Student: The target is a DUF5615 domain-containing protein from Bacteria candidate phyla.

Target sequence: MKAIEMKFLLDENVAKSVAQGLREADFTVFHILDIGLVGATDEKVFAFAREKKLIIITHDKDFSNLIRFPLRKHYGVIILRLSNQTPPNVIFYLRRFLAARKNIKSKLVILSEGGARIIT

Starting minibinder: QPPEGPIVEVSYEEAEDIIDSILEGVEKSPEEIEELRNRFLFSIFFVLADNPGKTAEELKKKLKKLYKKDPEAFEEYMKEWFENPPPLQ

In silico complex, binder last:
């Protein structure tokens, strides 16, 4: 029930099968490719996610730039730093991380197989 | 199934304090200082999280001394750390 309140926007560098894996876990997930933002700047992706109250999931470490993407201006950013970037592995670690969470508003999450860092 | 690794929370304020301390008294233009500050902000979060047994104060003192000793080597270290961070464990 509470997981339904978190909605995600997957950046174009995240496989679409990851979106499907998260939807199978009852998350609301959008992908850049499905909403017509292909080739948009990181700033446009950020603004869209902010407007629609979406959590960004990306492999792009540039979203960790706290000057360009201030914590107080977003609903969450998850940066994937997994050594195994195959979709099943990505889905596993995302689902495990999200299972214990109600929201990550204004938090930057750096997620790896060895754990997570949450910048507040 | 592997055990879940640690979840490490780092405050933005802690990271800013360490970076400001490292850059205290550095003879560079304000624009150069701000650019360095922004670059270090990401890497310091990883260093803090990767050293859970160390206090922020211990790391601050160590990093400040390293920066003053060899600024170019320190900057390359932080760049390398950002690009190839060690595992969280």

Tutor: Every structure and binding outcome here is computed, with nothing measured.

Student: What do the binder mutations P3Y and F82N do?

Tutor: They are predicted to weaken binding. Pro3 only grazes the target's Arg96, and Phe82 its Lys61, Ser64 and Arg81. The variant has no reliable placement on the target, which such light contacts do little to explain.

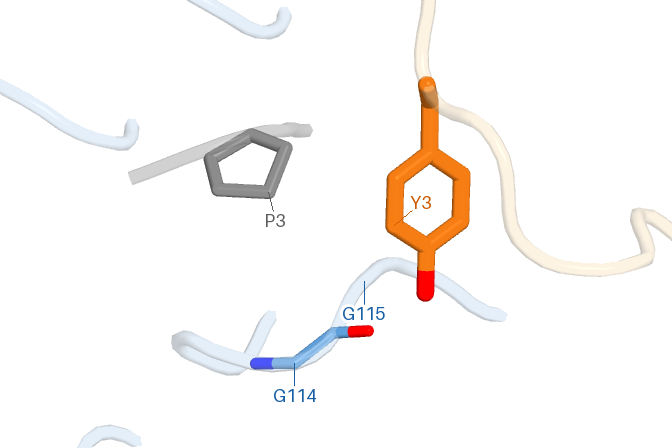
P3Y overlaid on the earlier pose near target Gly114 and Gly115, with the old side chain gray, the new one orange and target residues blue. Dashes in these pictures mark polar contacts in a single prediction; the discussion ignores those that don't recur across predictions.

Student: What about E9Q with P85D?

Tutor: Predicted binding weakens, so the starting design stays. Its Glu9 rests against target Ile118, and its Pro85 against target Arg81. The variant's placement is uncertain; losing proline's rigidity may contribute, but either mutation could be responsible.

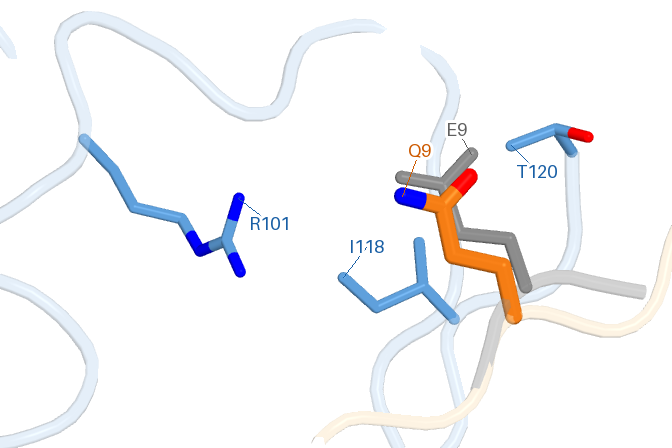
E9Q beside target Arg101, Ile118 and Thr120.

Student: And F42L with E83W?

Tutor: Predicted binding is essentially unchanged, and neither is kept. The smaller Leu42 still meets target Ser64 but loses Asn65. Trp83 lies against target Lys61 and Arg81, where glutamate only brushed Lys61. The loss and gain may offset each other.

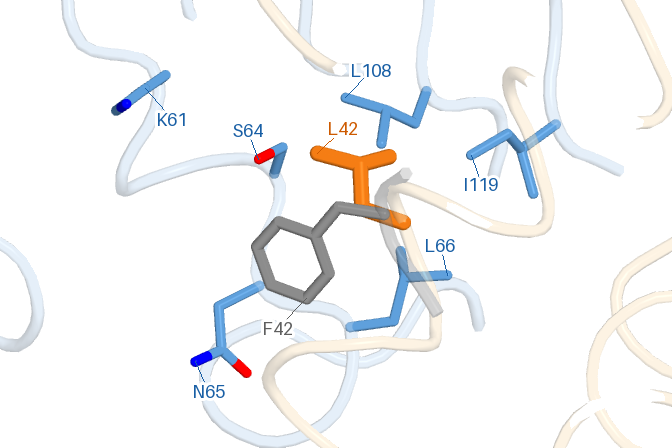
F42L with target Ser64, Asn65, Leu66, Leu108 and Ile119.

Student: How do I7S and E83Y fare?

Tutor: This pair is predicted to weaken binding. Ile7, on the binder's strand, nestles against target Phe97 and Ile118. A small, polar serine would plausibly cover that hydrophobic patch poorly, though the variant has no dependable pose and Tyr83 may also matter.

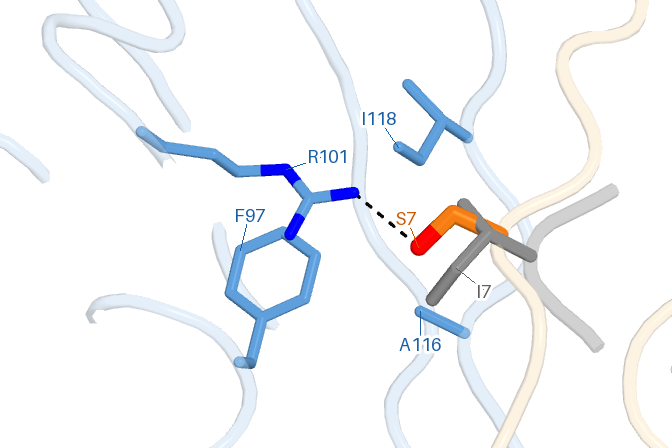
I7S near target Phe97, Arg101, Ala116 and Ile118.

Student: Suppose we combine F45M, A49D, D50E and E83D.

Tutor: Weaker binding is predicted, with no trustworthy pose. In the starting design, Phe45 sits against target Leu66 and Ile119, Ala49 touches target Arg117, and Asp50 forms a salt bridge with that arginine. Aspartate at 49 may look like another partner for it, but could be costly to bury.

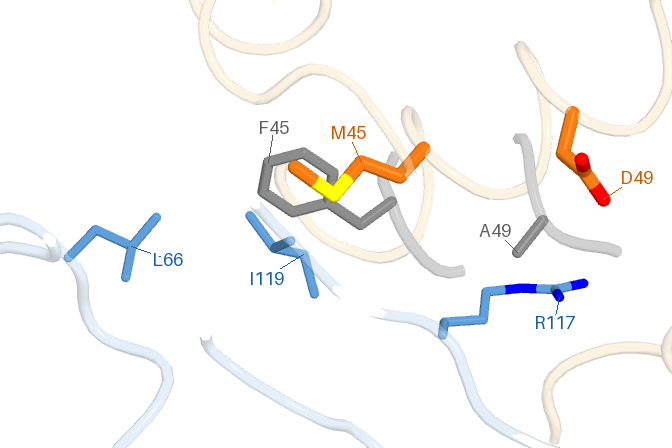
F45M and A49D with target Leu66, Arg117 and Ile119.

Student: What happens with F45L and P85D?

Tutor: They are predicted to weaken binding, and the arrangement is unresolved. Leucine is hydrophobic but may not fill the space Phe45 occupies by target Leu66 and Ile119. Pro85, which meets target Arg81, is replaced too, so the cause is ambiguous.

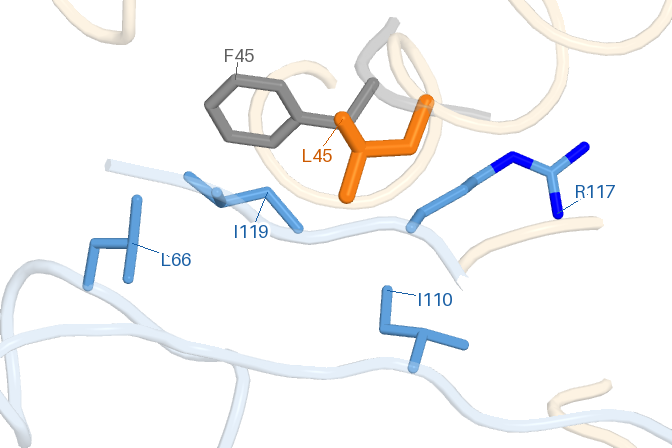
F45L overlaid on the earlier pose, with target Leu66, Ile110, Arg117 and Ile119.

Student: What about Y12Q and L88F?

Tutor: They are predicted to strengthen binding, making this the best design so far. Gln12 keeps tyrosine's contact with target Leu66 but loses Leu71. Phe88 leaves leucine's site along target Gly115, Ala116 and Arg117, and just skims Asn13.

The binder also shifts: Phe42 gains a backbone hydrogen bond to target Ser64, Ile7 reaches target Ala116, and Phe46 reaches target Lys61, while Ala49 and Pro85 lose contacts. The benefit may come from this repositioning.

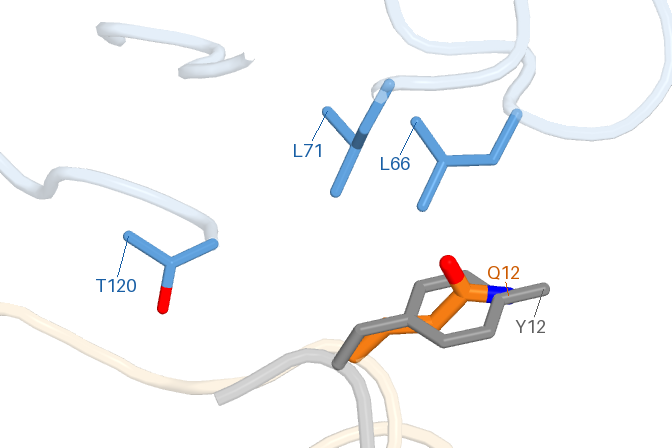
Y12Q beside target Leu66, Leu71 and Thr120.

Student: On that new background, what do E83Q and Q89A do?

Tutor: Binding is predicted to weaken. Position 83 grazes target Lys61 either way. The binder's Gln89, however, lies against target Ala15 and Gln85 and hydrogen-bonds to the latter's backbone, which alanine's methyl group cannot do. Phe42's bond to target Ser64 also disappears, and both losses may count.

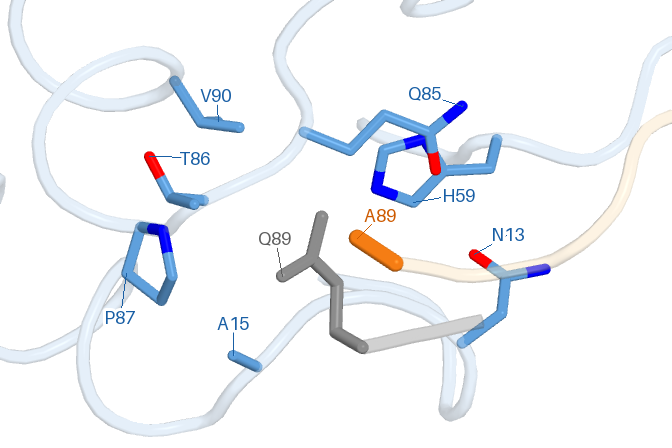
Q89A near target Asn13, Ala15 and Gln85.

Student: And G5H with K54Y?

Tutor: The prediction is weaker binding. His5 fits against target Tyr93, Arg96, Gly114 and Gly115, with hydrogen bonds to the backbone of Ser112 and Gly115, where glycine made only faint contact. But Tyr54 loses lysine's slight touch on target Arg117, Phe42 loses its bond to target Ser64, and Trp81 leaves target Arg81. Local gains may not repay disruption elsewhere.

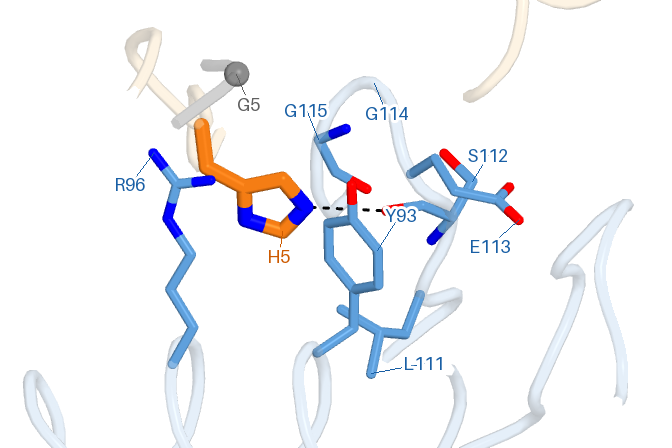
G5H among target Tyr93, Arg96, Ser112, Gly114 and Gly115.

Student: How about V8A and F42V?

Tutor: They are predicted to weaken binding, leaving no credible pose. Val8 pairs its backbone with target Ala116 and Ile118, while Phe42 covers target Asp62, Ser64 and Asn65. Alanine generally favors strands less than valine, and valine favors helices less than phenylalanine, so both swaps may suit their surroundings poorly.

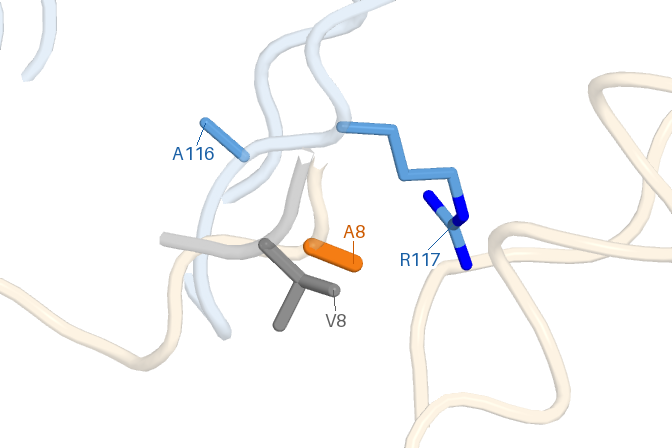
V8A beside target Ala116 and Arg117.

Student: What comes of E9D, F45L, D50S and E83P?

Tutor: They are predicted to weaken binding sharply, and the binder cannot be placed reliably. The mutations shorten Glu9 beside target Ile118 and shrink Phe45 against target Leu66, Leu108 and Ile119. Asp50 and Glu83 have only marginal contacts here, but proline at 83 could disturb its helix.

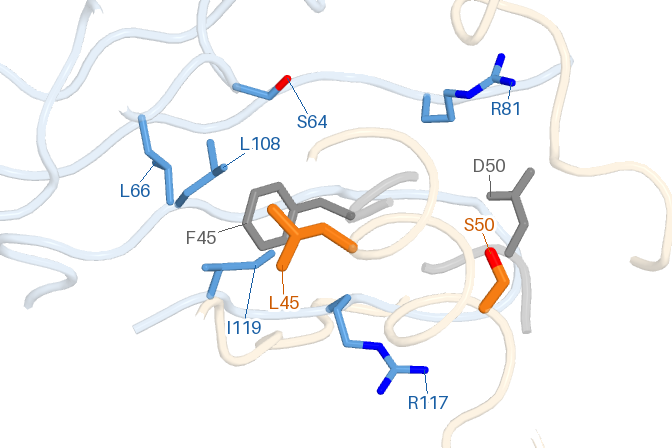
F45L and D50S overlaid on the earlier pose, with target Leu66, Arg81, Leu108 and Ile119.

Student: What about E9F with F46G?

Tutor: Predicted binding drops, and the pose is uncertain. Phe46 spans target Lys61, Ser64, Ile79, Arg81 and Ile110. Glycine would probably leave a cavity and loosen the helix, though the bulky Phe9 beside target Ile118 could also contribute.

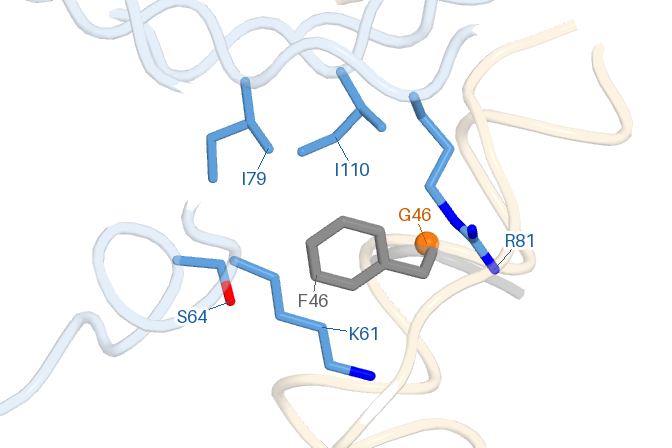
F46G overlaid on the earlier pose, with target Lys61, Ser64, Ile79, Arg81 and Ile110.

Student: And F45M, F46L, N51A and E83Q?

Tutor: These are predicted to weaken binding, with no convincing placement. They remove the neighboring rings facing target Ile119 and Ile110 and replace Asn51, which has a backbone hydrogen bond with target Arg117. Hydrophobicity alone may be insufficient without the rings' shape.

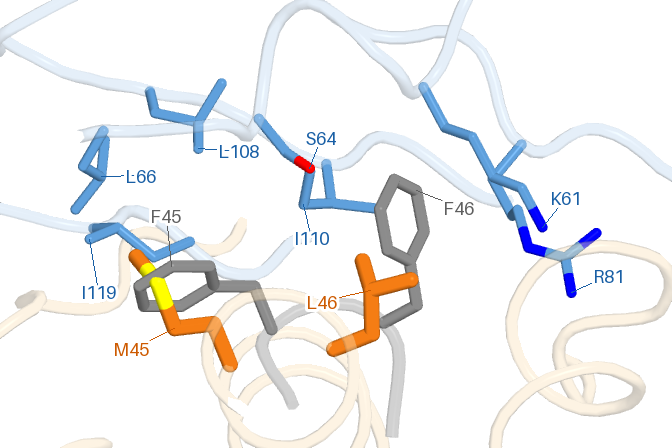
F46L and F45M overlaid on the earlier pose, with target Leu66, Arg81, Ile110 and Ile119.

Student: How do E9S, V10M, E83D and P85Y fare?

Tutor: A large loss in binding is predicted, without a dependable pose. Glu9 leans on target Ile118, and Val10 pairs its backbone with target Ile118 and Thr120. Replacing both may unsettle the strand, though the mutations at 83 and 85, near target Lys61, cannot be excluded.

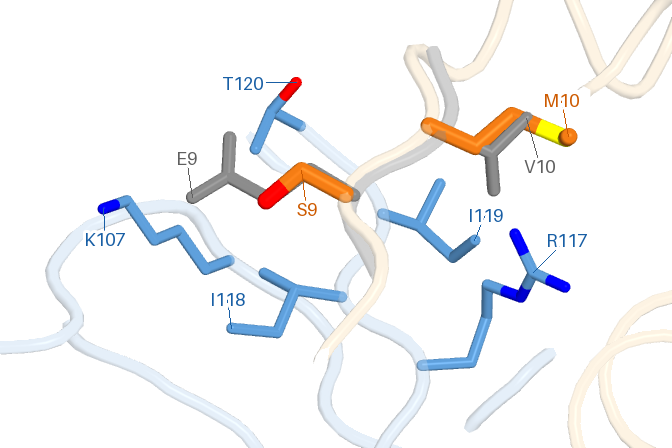
V10M and E9S with target Arg117, Ile118, Ile119 and Thr120.

Student: What do E4P, F42M, D50H and F88L do?

Tutor: They are predicted to strengthen binding greatly, giving the best design so far. The pose shifts, and Met42 keeps contact with target Ser64 while reaching Leu108 and Ile119; its flexible chain may fit that hydrophobic recess better than a ring. The restored Leu88 returns to target Gly115, Ala116 and Arg117.

Pro4 meets target Arg96 as glutamate did, and His50 has no lasting contact. Phe46 and Ala49 regain target Arg117, while Val8 and Val10 lose it. No single mutation can be credited.

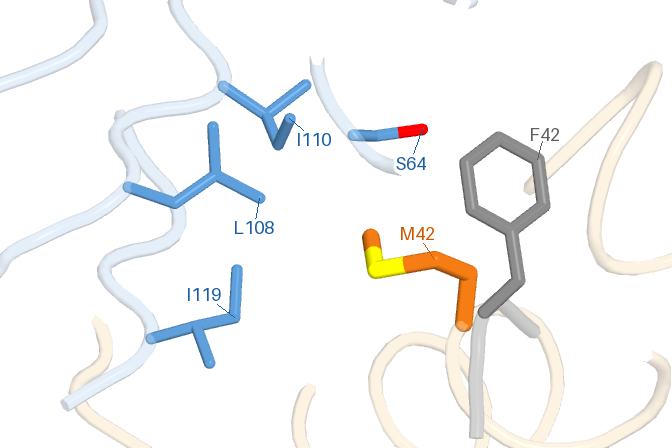
F42M with the old binder overlaid on the new pose, near target Ser64, Leu108, Ile110 and Ile119.

Student: From there, what about I7E, M42F, F45L and L88F?

Tutor: The combination is predicted to weaken binding. Glu7 gains a salt bridge with target Arg101, and Phe88 spreads onto target Ile110, Ser112 and Gly114. However, Phe42 loses target Leu108 and Ile119, Leu45 loses target Leu66, and Phe46 and Pro86 let go of target Arg117. Poorer central packing may outweigh the gains at the edges.

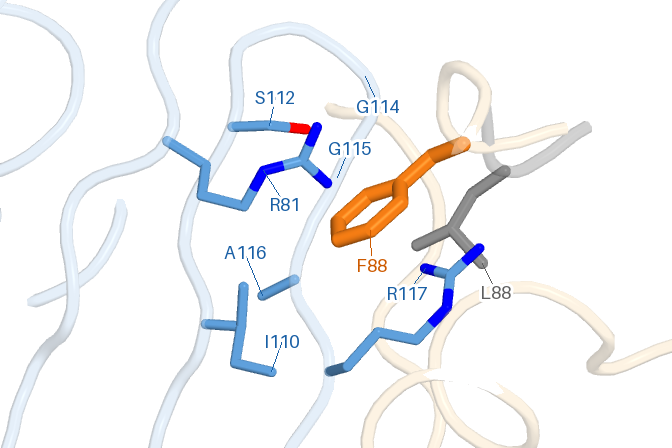
L88F with target Ile110, Ser112, Gly114, Gly115, Ala116 and Arg117.

Student: And F40Y with T55S?

Tutor: Binding is predicted to strengthen, so both are kept. Neither position holds a steady contact with the target before or after. Met42 now reaches target Leu66, suggesting an indirect adjustment, but the contacts do not establish the cause.

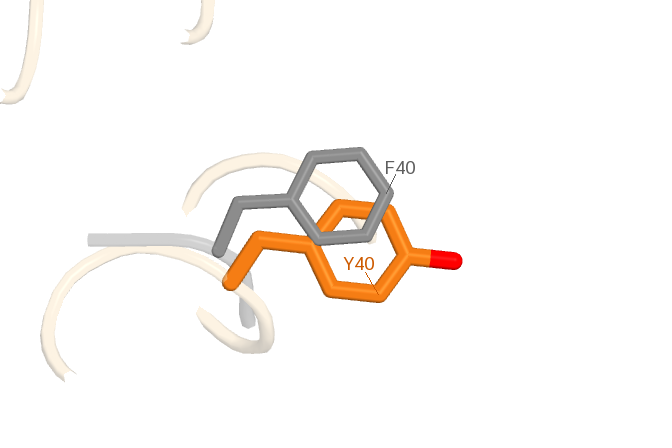
F40Y, with no target residue close enough to be drawn.

Student: Which design comes out best overall?

Tutor: That last variant, which has a confidently modelled interface and is predicted to bind far more strongly than the start. It carries E4P, Y12Q, F40Y, F42M, D50H and T55S.

Its sequence: QPPPGPIVEVSQEEAEDIIDSILEGVEKSPEEIEELRNRYLMSIFFVLAHNPGKSAEELKKKLKKLYKKDPEAFEEYMKEWFENPPPLQ

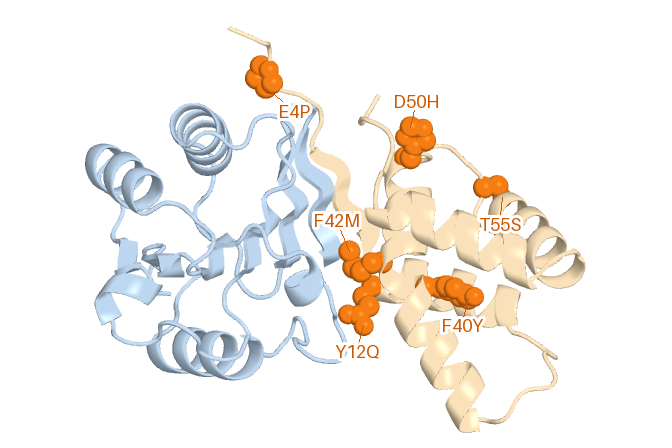
The final complex, with the target pale blue, the binder pale orange and side chains that differ from the start as orange spheres.

Student: What does this target want from a binder?

Tutor: The predictions favor a strand whose backbone, at binder Pro6, Val8 and Val10, pairs with target Ala116, Ile118 and Thr120. Hydrophobic Ile7 and long-chained Glu9 rest against target Ile118.

Alongside it, they favor a hydrophobic helix face: Leu41 against target Leu66, flexible Met42 reaching target Leu66, Leu108 and Ile119, aromatic Phe45 and Phe46 covering target Ile110 and Arg117 through Ile119, and small Ala49 by target Arg117. In the tail, Glu83 forms a salt bridge with target Lys61, Pro85 meets target Arg81, and Leu88 lies along target Gly115 through Arg117.

They argue against shrinking the rings at 45 and 46, putting polar residues at 7, altering positions 8 through 10, or trading central packing for peripheral contacts. Because the mutations always come in groups, these preferences remain inferences.